Mutational analysis of a minibinder against a Cupriavidus abasic site processing protein

Target, the abasic site processing protein from Cupriavidus: MCTNFAAVTGPVLRDVFGAEPPPGPWKPEIWPGDAAPIVRADARGRRQCLLATFGLVPRSRHVHGARDFETMNVRAEGVGDKRGSCSAWHRTQLCLVPAMAIYEPCYVAGQGWIRYRIWLPDEPALGIAGLWKQWPDGTYSFAMFTVSAPGHAVMKLMHAPGKEKRSVVMIPYLQWQAWLSCRDPELARSFMALYPAEKMMAVPAPLTPQPAEEAGAAGPGAPSR

Starting binder: GIDEDEVIEEIASDLDDYVDEKGDPDILDDPDKYNEIILTINDAEEDFVEKQLEEEYGKPPSELREERRKEVGKFNLEDVAEEAKKIVKERRQ

All structures and binding outcomes described here are computed predictions, and none has been measured.

1. D14N/L77W is predicted to strengthen binding relative to the starting design. In binder helix 4, L77 rests only on target R61, whereas the larger W77 also reaches target V63 and hydrogen bonds to the backbone of target S60. Binder E45 gains a salt bridge to R61. Position 14, in helix 1, only grazes target R83 before and after, so tryptophan is the likelier contributor, although neither mutation is tested alone. This variant becomes the template, the best design so far, on which further mutations are made.

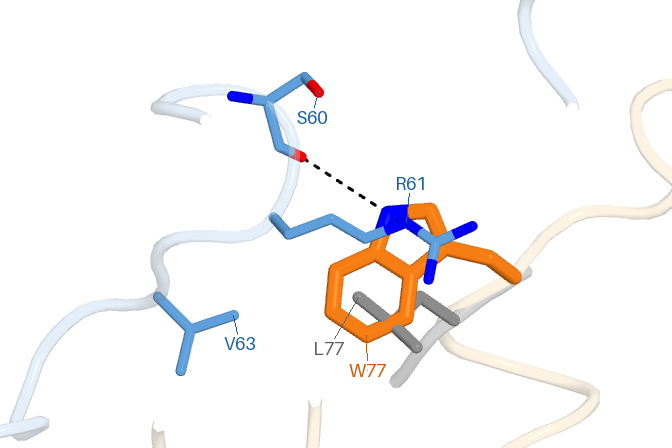
L77W beside target S60, R61 and V63, with the old side chain in gray, the new one in orange and target residues in blue. Here and below, any dashes link polar atoms that lie close in one sampled model; the discussion ignores those that don't recur across predictions.

2. With N35Y/G73A, the modelled interaction gets weaker. N35, in binder helix 2, touches target V57, D68 and T71 and hydrogen bonds with D68. Tyrosine gives up V57 and D68 to lie against target E70 and T71. In helix 3, A73 makes fuller contact with target P136 and D137. The lost hydrogen bonds may outweigh this added packing, and the template is kept.

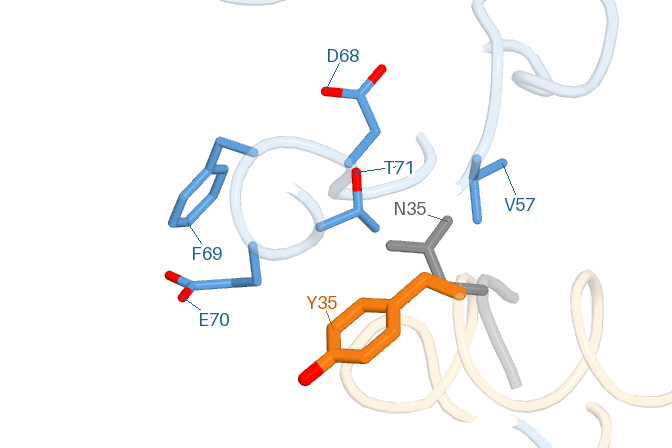
N35Y with target V57, D68, F69, E70 and T71.

3. L39K produces a large predicted loss. From the middle of binder helix 2, L39 nestles among target L56, V57, G84, K133 and W135. The lysine variant cannot be placed reliably on the target, probably because burying a charge in this largely nonpolar site, next to K133, is costly. Leucine stays.

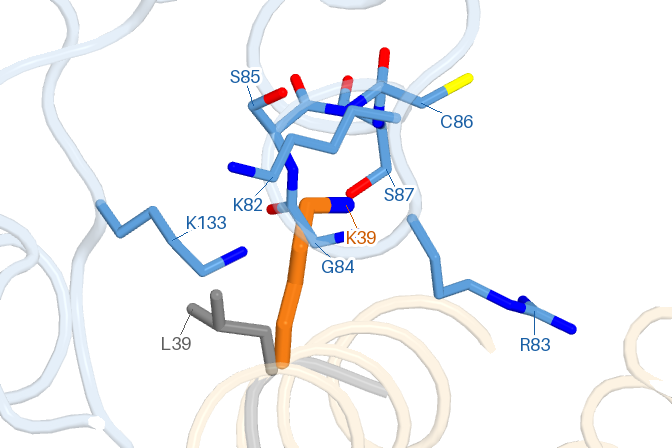
L39K laid onto the template's pose, near target R83, G84, S87 and K133.

4. N42Y/E45A leaves predicted binding about the same. In binder helix 2, tyrosine trades the N42 hydrogen bond to target K133 for contact with target P136, while staying against W135. Alanine removes the salt bridge to target R61. New salt bridges from binder E46 to target R91 and K133 may compensate. Neither mutation is carried forward.

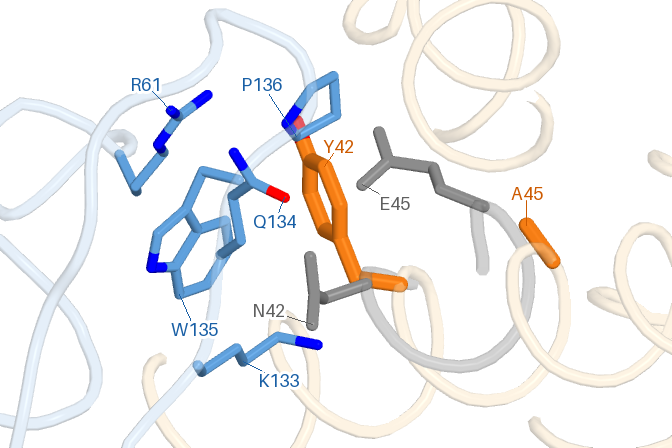
N42Y/E45A with target R61, K133, Q134, W135 and P136.

5. Y34N/W77Y makes no appreciable difference to the modelled interaction. In binder helix 2, the shorter N34 loses target V63 and a hydrogen bond to the R61 backbone. Y77 keeps target R61 but loses S60 and V63. Binder N35 and I38 pick up contacts with target H62, and binder E46 pairs with target R91, possibly offsetting these losses. The template is unchanged.

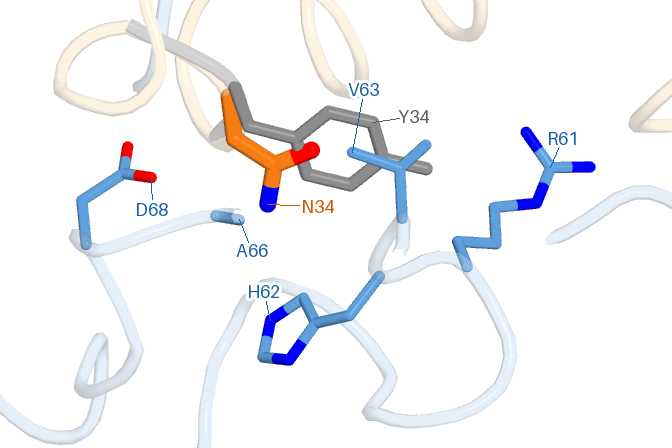
Y34N with target R61, H62, V63, A66 and D68.

6. E46Y is predicted to weaken binding sharply. E46, in binder helix 2, only brushes target R91 and Q134 in this template, and tyrosine is similarly marginal against target Q93, W132 and Q134. These contacts do not explain so large an effect, although binder I38 and E45 also lose interactions with target R61. Glutamate is retained.

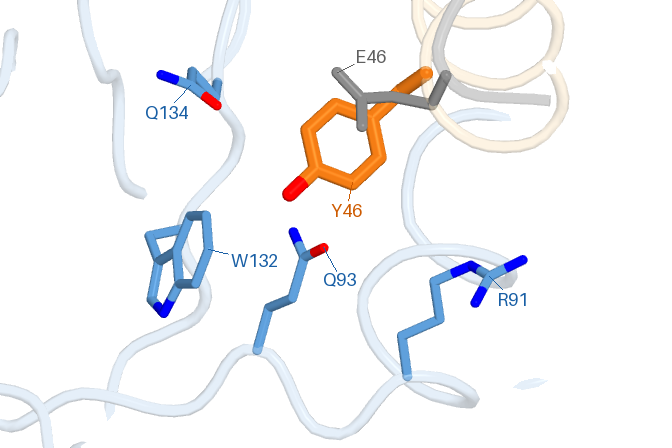
E46Y with target R91, Q93, W132 and Q134.

7. The W77F variant is predicted to bind more weakly. Phenylalanine still lies against target R61, but it misses V63 and has no ring NH to donate to the S60 backbone. This suggests that the indole's size or polarity helps, although tyrosine loses the same contacts without a net predicted cost alongside Y34N in variant 5. W77 stays.

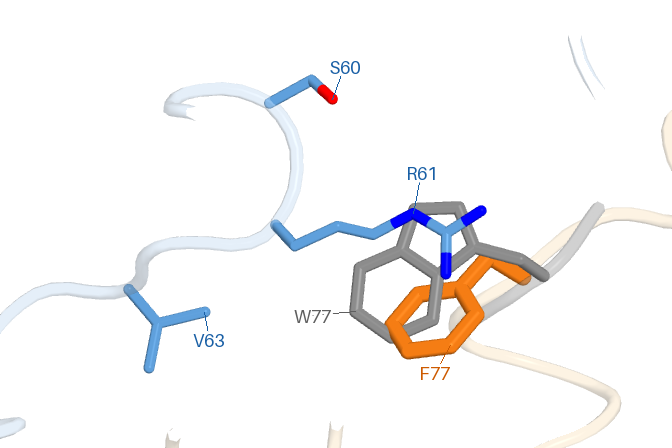
W77F with target S60, R61 and V63.

8. Y18K/K70D gives a large predicted loss, with no dependable model of the complex. In the template, Y18 of helix 1 leans on target R83, and K70 of helix 3 just reaches target P136. Replacing an aromatic ring with a positive charge beside arginine is a plausible cause, but a contribution from K70D cannot be excluded. Both mutations are dropped.

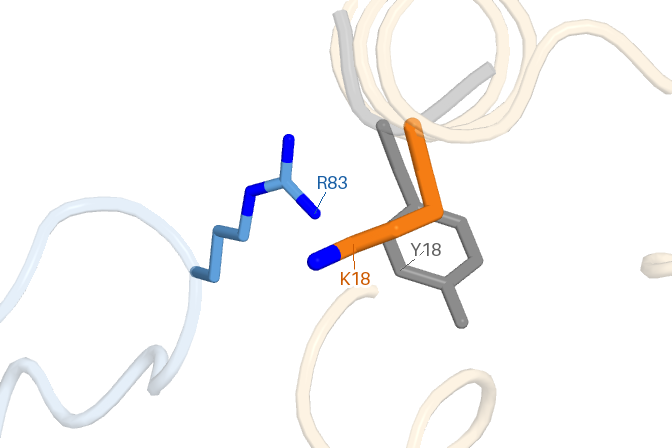
Y18K with target R83.

9. K70E makes the modelled interaction stronger. Where lysine skims target P136, glutamate settles against target G138. The new salt bridges form elsewhere: binder E66 pairs with target R40, and binder E46 with target R91 and K133, while binder E45 loses its bridge to target R61. The charge reversal may help helix 3 sit against this basic surface. K70E joins the template.

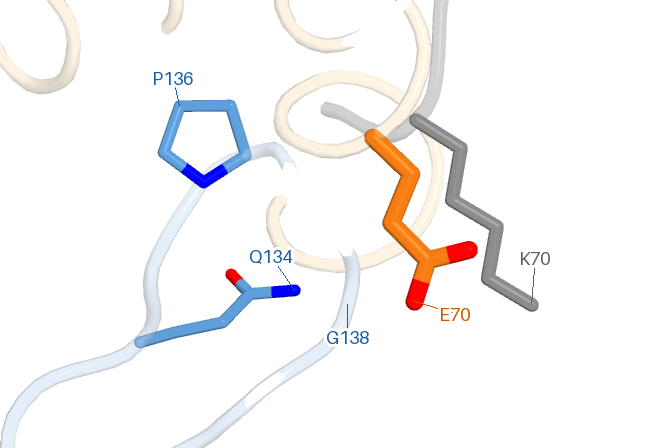
K70E with target Q134, P136 and G138.

10. D32N/N42V is predicted to weaken binding greatly, and the variant's position on the target is uncertain. D32, in the loop before binder helix 2, forms a salt bridge with target R67 that neutral asparagine cannot make. Binder N42 lies against target K133 and W135, where valine, which is branched and less suited to helices, may fit poorly. Either mutation could be responsible, and neither is kept.

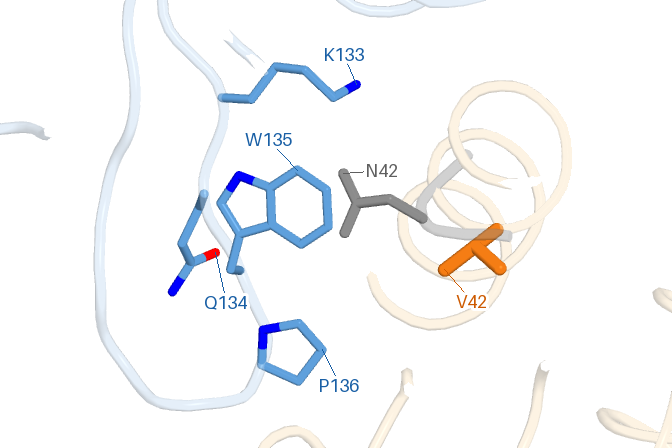
N42V laid onto the template's pose, with target K133, Q134, W135 and P136.

11. With D32M/I38Y, the modelled interaction becomes far weaker and no reliable bound arrangement emerges. Methionine removes the charge that pairs with target R67. I38, in binder helix 2, fits among target V57, R61 and W135, a space that may be too tight for tyrosine. This variant and the previous one both lose D32, so crowding cannot be singled out. The template stands.

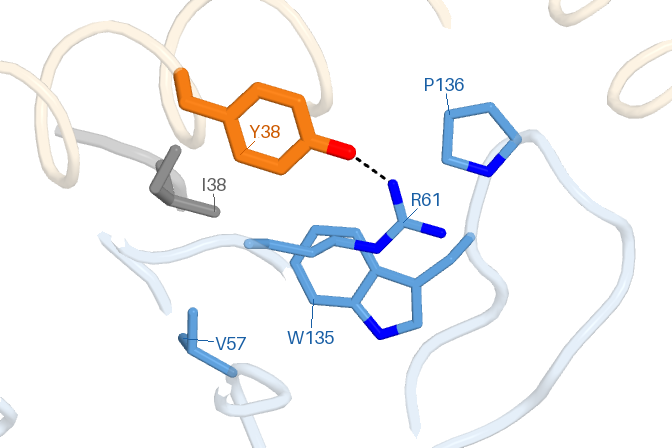
I38Y with target V57, R61, W135 and P136.

12. P31Y/R69M yields a predicted gain. In the binder loop, P31 contacts target R67 and shares a backbone hydrogen bond with it, whereas tyrosine lies on target G65 and A66. In helix 3, methionine gives up the R69 hydrogen bond to the target Q134 backbone but extends across Q134, W135 and P136, and binder N42 now bonds to that backbone. A flexible nonpolar side chain plausibly suits this tryptophan and proline surface, though the two mutations are not separated. Both enter the template.

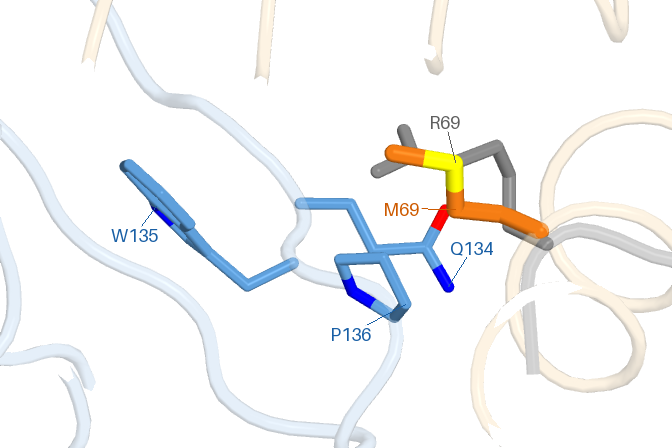
R69M with target Q134, W135 and P136.

13. E46D has essentially no effect on predicted binding. The shorter acid keeps the packing and salt bridge with target R91 but no longer reaches target K133. Together with E46Y, this suggests that a negative charge near R91 matters more than its exact reach. The template keeps E46.

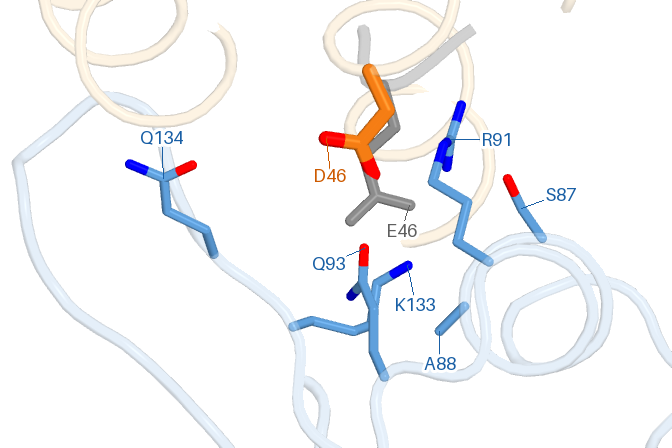
E46D with target S87, A88, R91, Q93, K133 and Q134.

14. The T40Q/D43L variant is predicted to bind far more weakly and cannot be positioned with confidence. In binder helix 2, T40 touches target R83, while D43 contacts target S87, hydrogen bonds to the G84 backbone and forms a salt bridge with K133. Leucine can make neither polar interaction, which is a likely explanation, although the longer Q40 may also interfere. Both mutations are discarded.

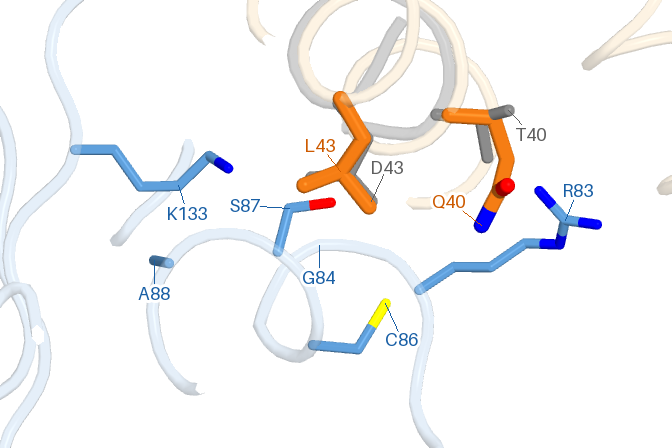
T40Q/D43L laid onto the template's pose, near target R83, G84, S87 and K133.

15. Y31D/N42Y results in a large predicted loss, leaving the bound structure unresolved. Aspartate removes the ring that covers target G65 and A66, and tyrosine replaces an asparagine that now hydrogen bonds to target K133 and the Q134 backbone. N42Y is tolerated in variant 4, which points toward Y31D, but that variant has an earlier template and a different partner mutation. The template is retained.

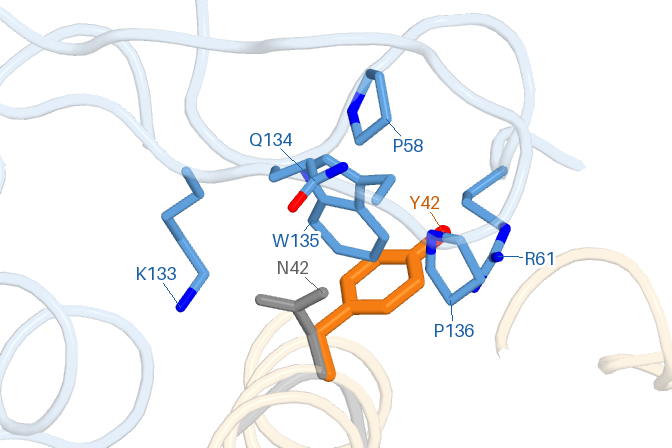
N42Y laid onto the template's pose, with target P58, R61, K133, Q134, W135 and P136.

The best design overall is variant 12, which carries D14N/P31Y/R69M/K70E/L77W. It is predicted to bind far more tightly than the starting design, and its interface is modelled with confidence.

Final binder: GIDEDEVIEEIASNLDDYVDEKGDPDILDDYDKYNEIILTINDAEEDFVEKQLEEEYGKPPSELREERMEEVGKFNWEDVAEEAKKIVKERRQ

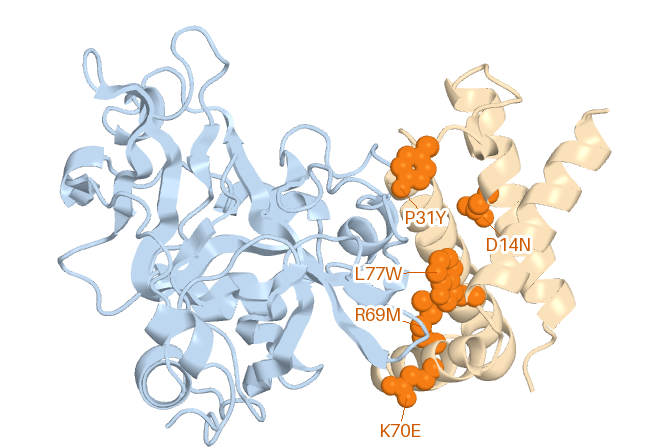
The whole final complex, with the target in pale blue, the binder in pale orange and side chains that differ from the start as orange spheres.

For this target, the predictions favor a binder whose helix 2 combines a nonpolar center with polar and acidic flanks. Aliphatic I38 and L39 cover target V57 and W135, with the small amides N35 and N42 on either side. Binder D43, E46 and D47 face target K133 and R91, and either acid serves at position 46. Farther out, binder E21, D32 and E66 pair with target R83, R67 and R40, respectively, and glutamate is preferred to lysine at binder position 70.

Around this core, the models favor large side chains that lie along the target surface: binder Y18 on target R83, Y31 on target G65 and A66, M69 on target Q134 to P136, and W77 on target R61. Single mutations argue against lysine at binder position 39, tyrosine at 46 and phenylalanine at 77. Paired mutations suggest, less firmly, avoiding bulky rings at 35 and 38, a positive charge at 18, an acid at 31, and loss of the acids at 32 and 43.